Scientist: The target is a copper-transporting ATPase from Streptomyces, possibly just one domain: MTSTVTTPVTPPVSTTYAVAGMSCGHCKATLTRVIGELDGVTSVDVQVGSGRVTVTATTEPDDAAIAEVVDEAGYELTGRV

The starting binder is a nanobody: QVQLVESGGGMVQPGGSLRLSCAASGFIFYDDEESWVRRAPGKGPEWVSDISPRGGSPYYADSVKGRFTISRDNAKNTLYLQMNSLKPEDTALYYCVKVEFEGKYVSESWGQGTQVTVSS

Predicted complex (target, then binder):
Amino acid sequence: MTSTVTTPVTPPVSTTYAVAGMSCGHCKATLTRVIGELDGVTSVDVQVGSGRVTVTATTEPDDAAIAEVVDEAGYELTGRV
Amino acid sequence: QVQLVESGGGMVQPGGSLRLSCAASGFIFYDDEESWVRRAPGKGPEWVSDISPRGGSPYYADSVKGRFTISRDNAKNTLYLQMNSLKPEDTALYYCVKVEFEGKYVSESWGQGTQVTVSS
Repeated sequence: MTSTVTTPVTPPVSTTYAVAGMSCGHCKATLTRVIGELDGVTSVDVQVGSGRVTVTATTEPDDAAIAEVVDEAGYELTGRV
Repeated sequence: QVQLVESGGGMVQPGGSLRLSCAASGFIFYDDEESWVRRAPGKGPEWVSDISPRGGSPYYADSVKGRFTISRDNAKNTLYLQMNSLKPEDTALYYCVKVEFEGKYVSESWGQGTQVTVSS
């Protein structure tokens, strides 16, 4: 590629949410899938033991969209942490 | 690509013990989750326990807490389930499941299962 990349790339935005209802072993896979399908999301890290989900995206995550897909999957997004 | 082979199942009396093993091959280690899933006759799958190589306490279903212990030998790429104080309701086909995570993508691999039968 050319030397035109002289400025830093905007780093991905990571936001951690508290999610209630994660009590089973497949919760990580389910949440990763439903959140990962949202536009702009590049990574999802689910911590079942602490009830937290870290979403990495190209822009600021849409909290309402995340809450909706979490709710549809049977869990409850309770806020940012 | 990932192949999982379970072993260690069999018939035991109530109160007995079994140790299940799951040998994985064809695997390149990334972020993953390994689980034991059981399917009792006429029932859907139940996630019994899971473990992550990167940390955190193992998860156990309430029905097996205190009786089952999940562990992993990373050098041998082998997952174990120690089952103590077995009950007739533990009778099921036990599957090893490996879920690999790459960013937002999820890949799930299942073994063929090993039968555990608890009966007097």

How does it sit?

Colleague: Every structure and outcome here is a computer prediction, not a measurement. Numbering is sequential along each chain, and residues are the binder's unless I say target.

In CDR3, Phe101 and Val106 lie against a target helix, Glu108 pairs with target Arg33, and Gly103 and Lys104 hydrogen-bond to target backbone. Trp47, Asp50 and Tyr59 cover target Ser23 through His26, while Asp31 pairs with target Lys28.

Scientist: What about Asp32→Ile + Glu108→Met?

Colleague: Asp32 in CDR1 has no steady contact, and Glu108 has its salt bridge. Predicted affinity decreases, so the starting design remains the current lead. No reliable pose emerges; losing the charge pair may contribute.

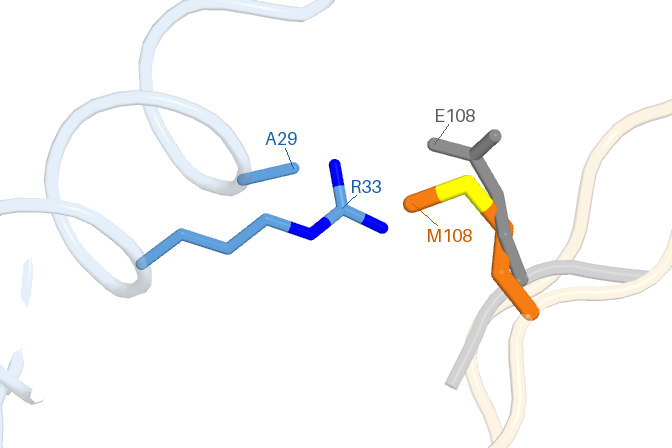
Glu108→Met near target Ala29 and Arg33, with the old side chain gray, the new one orange and target residues blue. Throughout, dashed lines are the polar contacts of just the one model drawn; only those that persist from model to model count as bonds in the text.

Scientist: And Phe29→Ser + Val99→Tyr?

Colleague: Phe29 in CDR1 has no steady partner, and Val99 in CDR3 grazes target Ala29. This better predicted binder becomes the current lead. Tyr99 rests against target Gly25 and Ala29, plausibly filling space beside these small residues, though Ser29 could contribute indirectly.

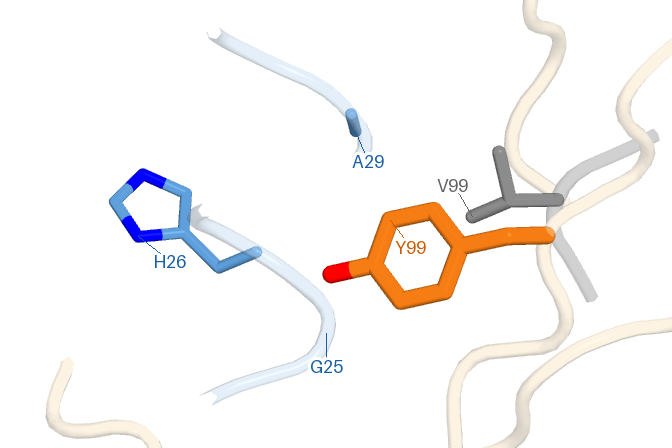
Val99→Tyr with target Gly25, His26 and Ala29.

Scientist: Asp50→Val + Tyr59→Arg + Val106→Tyr?

Colleague: In CDR2, Asp50 hydrogen-bonds to target Gly25's backbone, and Tyr59 covers target Ser23 and Cys24. Val106 meets target Ala29, Thr32 and Arg33. Predicted affinity decreases sharply. There is no dependable pose, and any of the three could be responsible.

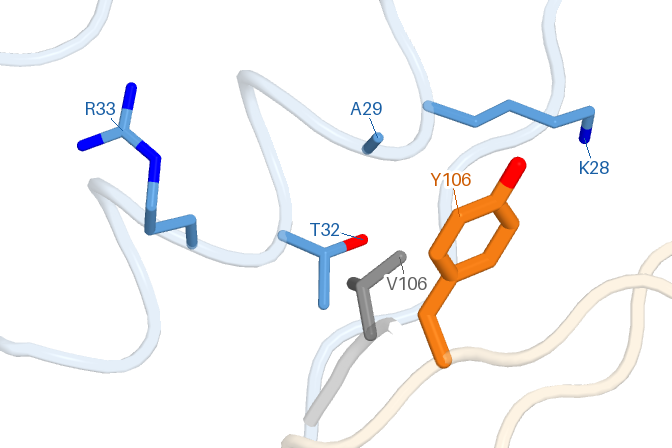
Val106→Tyr with target Lys28, Ala29, Thr32 and Arg33.

Scientist: What does Tyr59→His do alone?

Colleague: It replaces the ring over target Ser23 and Cys24, and is expected to hurt badly. The mutant cannot be placed reliably; a smaller, more polar ring probably covers that patch poorly.

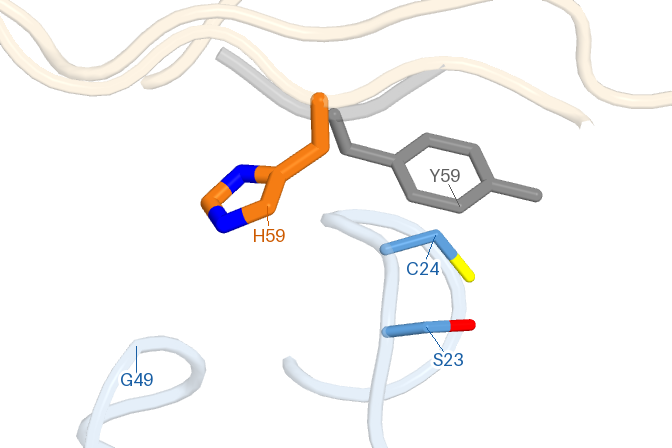
Tyr59→His with target Ser23, Cys24 and Gly49.

Scientist: And Asp32→Asn?

Colleague: Asp32 still lacks a steady partner. Predicted affinity is essentially unchanged, so the current lead keeps aspartate. Asn32 finds no partner either, suggesting this charge matters little here.

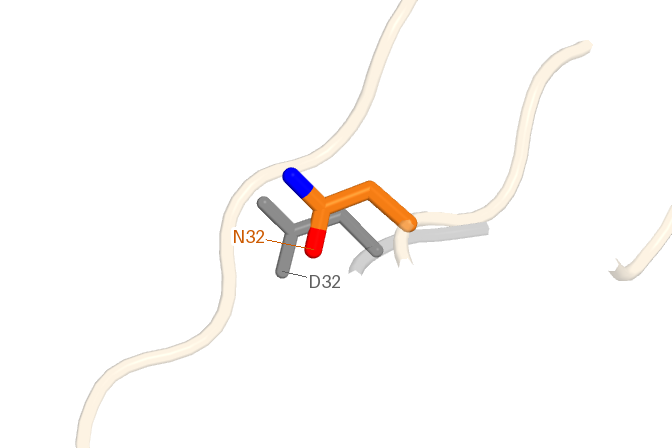
Asp32→Asn, with no target residue close enough to draw.

Scientist: Gly103→Gln + Ser107→Trp + Glu108→Trp?

Colleague: Gly103 bonds backbone to backbone with target Val44, while Ser107 brushes target Arg33, Glu108's partner. This is a far poorer predicted binder, with no trustworthy pose. Added bulk, the lost charge or the loss of glycine's flexibility could each disturb CDR3's fit.

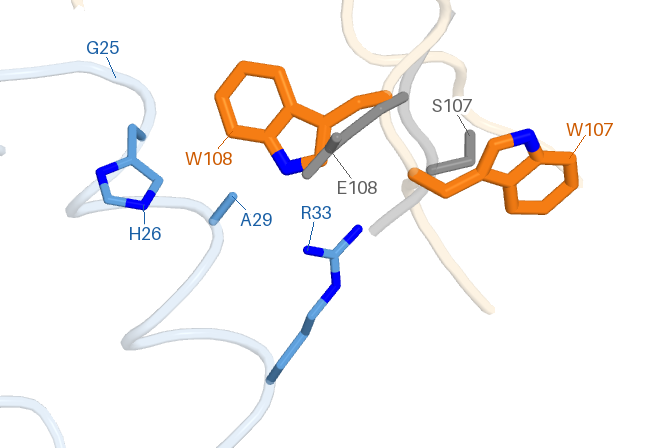
Ser107→Trp + Glu108→Trp with target Gly25, His26, Ala29 and Arg33.

Scientist: How about Asp32→Asn + Glu33→Tyr + Ser107→Ile?

Colleague: Asp32 is unengaged, Glu33 forms a salt bridge with target Lys28, and Ser107 skims target Arg33. Predicted affinity decreases greatly. The pose is uncertain, but Asn32 was neutral alone, so suspicion falls on the other replacements.

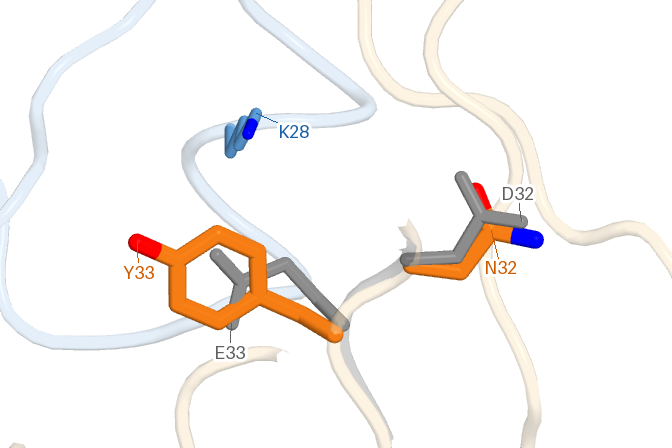
Asp32→Asn + Glu33→Tyr with target Lys28.

Scientist: Val106→Glu?

Colleague: Valine sits against target Ala29, Thr32 and Arg33. The replacement is expected to hurt severely, and no convincing pose results. Despite the nearby arginine, this spot seems to favor compact nonpolar packing over a partly buried charge.

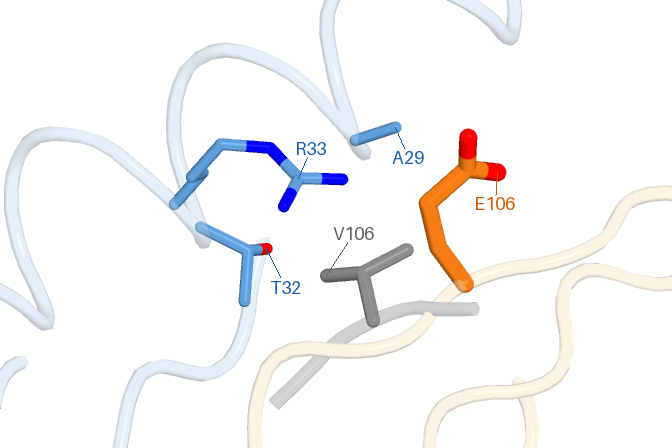
Val106→Glu with target Ala29, Thr32 and Arg33.

Scientist: And Glu33→His?

Colleague: Glu33 lies against target Lys28 and pairs with its charge. Predicted affinity increases, making this the current lead. His33 hydrogen-bonds to target Gly25's backbone and contacts target Val48. Asp32 takes over the salt bridge, although Asp50 loses its packing against target Gly25. The likely benefit is a new anchor with the lysine still paired.

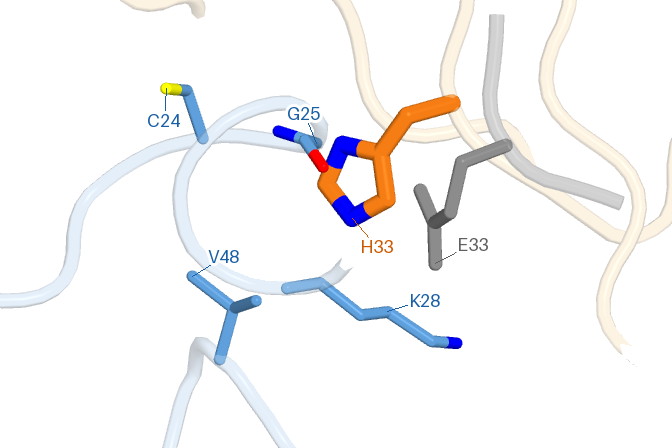
Glu33→His with target Cys24, Gly25, Lys28 and Val48.

Scientist: Tyr30→Glu + Ser57→Asp?

Colleague: Neither Tyr30 in CDR1 nor Ser57 in CDR2 holds the target steadily. The mutant is a poorer predicted binder. Both acids stay unengaged, and Glu108 gains packing against target Arg33, but Asp32 loses its salt bridge, which may explain the decline.

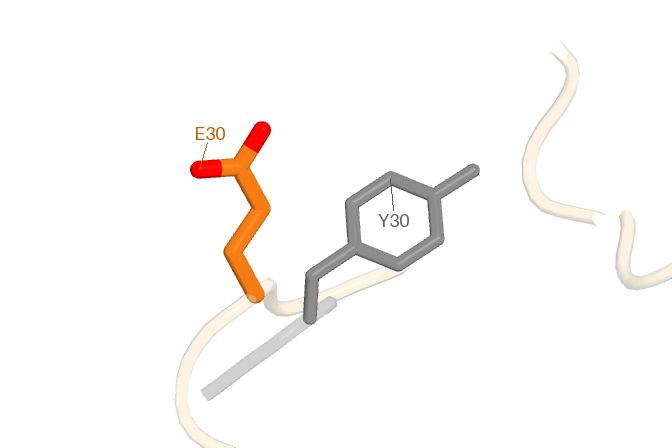
Tyr30→Glu, with no target residue in range.

Scientist: What about Asp32→Asn + His33→Tyr + Tyr99→Phe?

Colleague: Asp32 pairs with target Lys28, His33 bonds to target Gly25, and Tyr99 covers target Gly25 and Ala29. Predicted affinity decreases. Both new rings still contact the target, but the salt bridge and hydrogen bond vanish, and Tyr59 leaves target Ser23. Packing apparently cannot compensate.

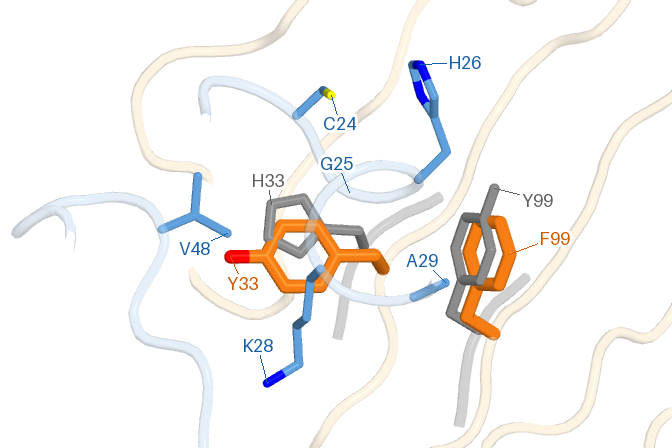
His33→Tyr + Tyr99→Phe with target Gly25, His26, Lys28, Ala29 and Val48.

Scientist: His33→Asn + Lys104→Thr + Tyr105→Trp?

Colleague: His33 holds target Gly25, Lys104 bonds to the backbone of target Gly36 and Val41, and Tyr105 grazes target Thr32. These replacements are expected to hurt greatly. No pose is reliable, but shorter side chains at 33 and 104 may miss their backbone partners.

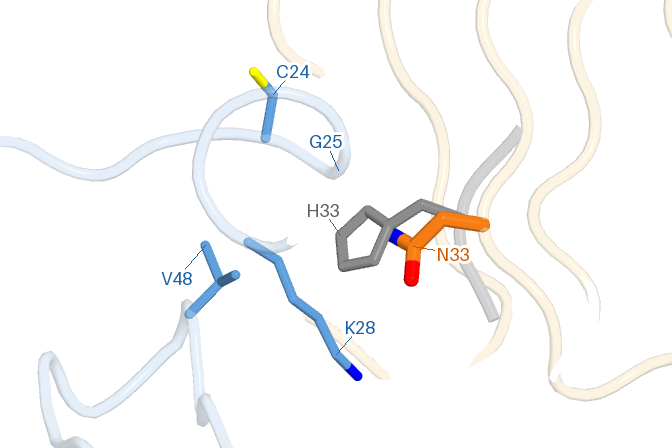
His33→Asn with target Cys24, Gly25, Lys28 and Val48.

Scientist: And Ser57→Asp + Tyr105→Thr?

Colleague: Ser57 is free, and Tyr105 only brushes target Thr32. Predicted affinity decreases. Thr105 keeps that light touch and Asp57 just reaches target Gly49, so the contacts don't explain it.

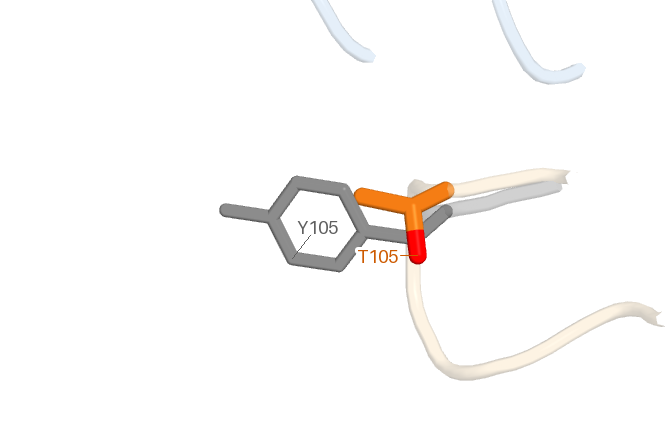
Tyr105→Thr, with no target residue drawn.

Scientist: Ile28→Thr + Pro53→Ser + Ser57→Asp?

Colleague: None of these CDR1 and CDR2 residues has a steady contact. The mutant is a better predicted binder and becomes the current lead. The new residues stay unengaged, but Arg54 pairs with target Asp45, despite approaching the positive target Lys28. Asp31 replaces Asp32 as that lysine's partner, and Phe101 leaves target Thr32. Perhaps the loops settle differently.

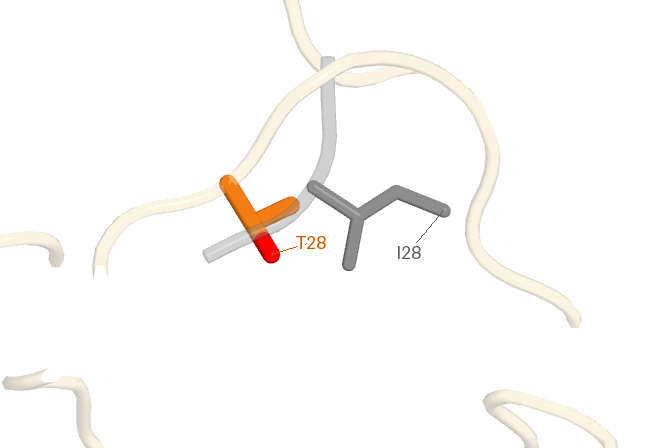
Ile28→Thr, with no target residue in range.

Scientist: How about Tyr59→Leu + Tyr99→Phe?

Colleague: Tyr59 covers target Ser23 and Cys24; Tyr99 covers target Gly25, His26 and Ala29. Predicted affinity decreases steeply. Phe99 keeps its contacts, but Leu59 misses target Cys24 and His33 loses its hydrogen bond. That fits a preference for tyrosine at 59, though Tyr99's hydroxyl may also matter.

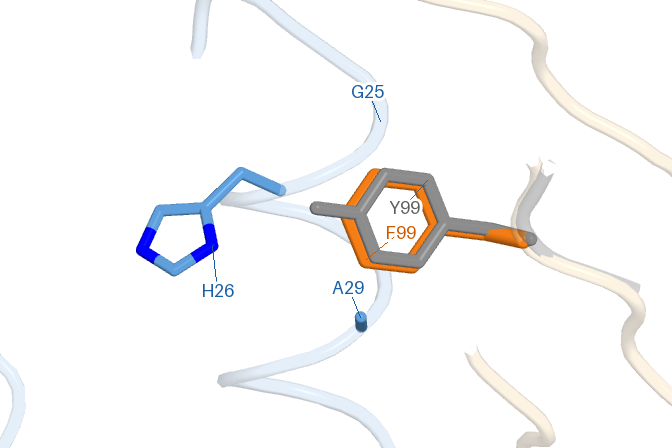
Tyr99→Phe with target Gly25, His26 and Ala29.

Scientist: Asp32→Asn + Pro58→Ile + Ser107→Thr?

Colleague: These residues, one per CDR, now lack steady contacts. Together the replacements are expected to help, and they join the current lead. None engages the target, but Asp57 bonds to target Gly49's backbone and Lys104 reaches target Ser43, suggesting an indirect effect.

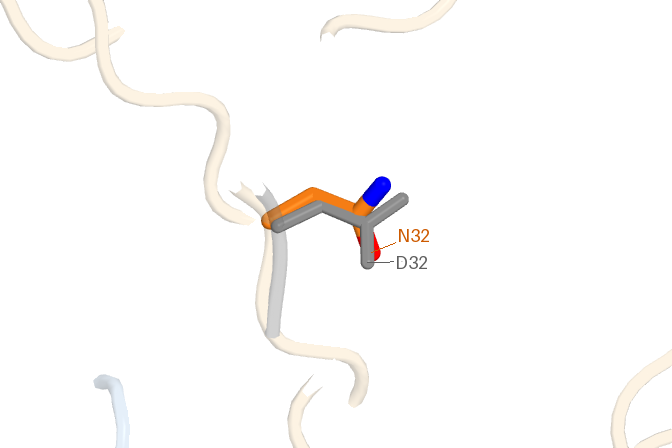
Asp32→Asn, with no target residue nearby.

Scientist: And Lys104→Leu + Val106→Gln + Glu108→Trp?

Colleague: Lys104 bonds to target Gly36 and Val41, Val106 rests on the helix, and Glu108 pairs with target Arg33. This is a much poorer predicted binder, without a dependable pose. Each replacement changes the chemistry of a contact, so all may contribute.

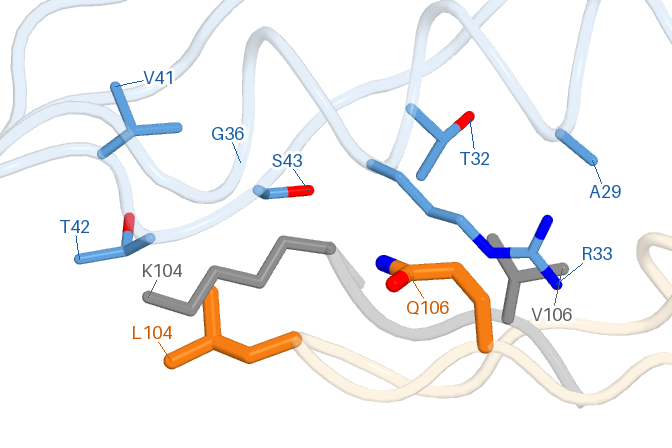
Lys104→Leu + Val106→Gln with target Ala29, Thr32, Arg33, Gly36 and Val41.

Scientist: Gly55→Asp + Tyr105→Thr?

Colleague: Gly55 in CDR2 has no steady partner, and Tyr105 skims target Thr32. Predicted affinity increases, and both are kept. Neither new residue engages the target, and Lys104 leaves target Ser43, but Arg54 gains a possibly helpful hydrogen bond to target Val46's backbone.

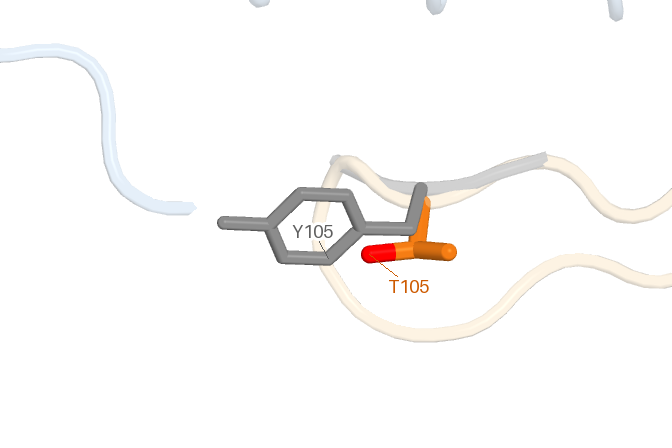
Tyr105→Thr, with no target residue in range.

Scientist: Which design is best overall?

Colleague: That one, a far better predicted binder than the start: QVQLVESGGGMVQPGGSLRLSCAASGFTSYDNHESWVRRAPGKGPEWVSDISSRDGDIYYADSVKGRFTISRDNAKNTLYLQMNSLKPEDTALYYCVKYEFEGKTVTESWGQGTQVTVSS

It carries Ile28→Thr + Phe29→Ser + Asp32→Asn + Glu33→His + Pro53→Ser + Gly55→Asp + Ser57→Asp + Pro58→Ile + Val99→Tyr + Tyr105→Thr + Ser107→Thr.

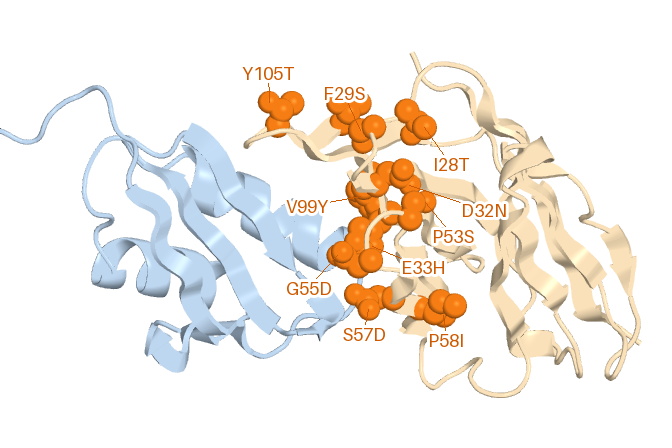
The final complex, with the target pale blue, the binder pale orange and changed side chains as orange spheres.

Scientist: So what does this target want?

Colleague: The predictions favor rings around target Ser23 through Ala29: His33, Trp47, Tyr59, Tyr99 and Phe101. They favor compact, nonpolar Val106 on the helix, and opposite charges from Asp31, Arg54 and Glu108 for target Lys28, Asp45 and Arg33, respectively. Target backbone takes hydrogen bonds from His33, Asp50, Arg54, Asp57, Gly103 and Lys104.

The clearest things to avoid are histidine at 59 and glutamate at 106. Combinations removing Gly103, Lys104, Glu108 or Tyr99's hydroxyl are also disfavored. Peripheral replacements seem to depend on context, since Asp57 and Thr105 each appear in both better and poorer predicted binders.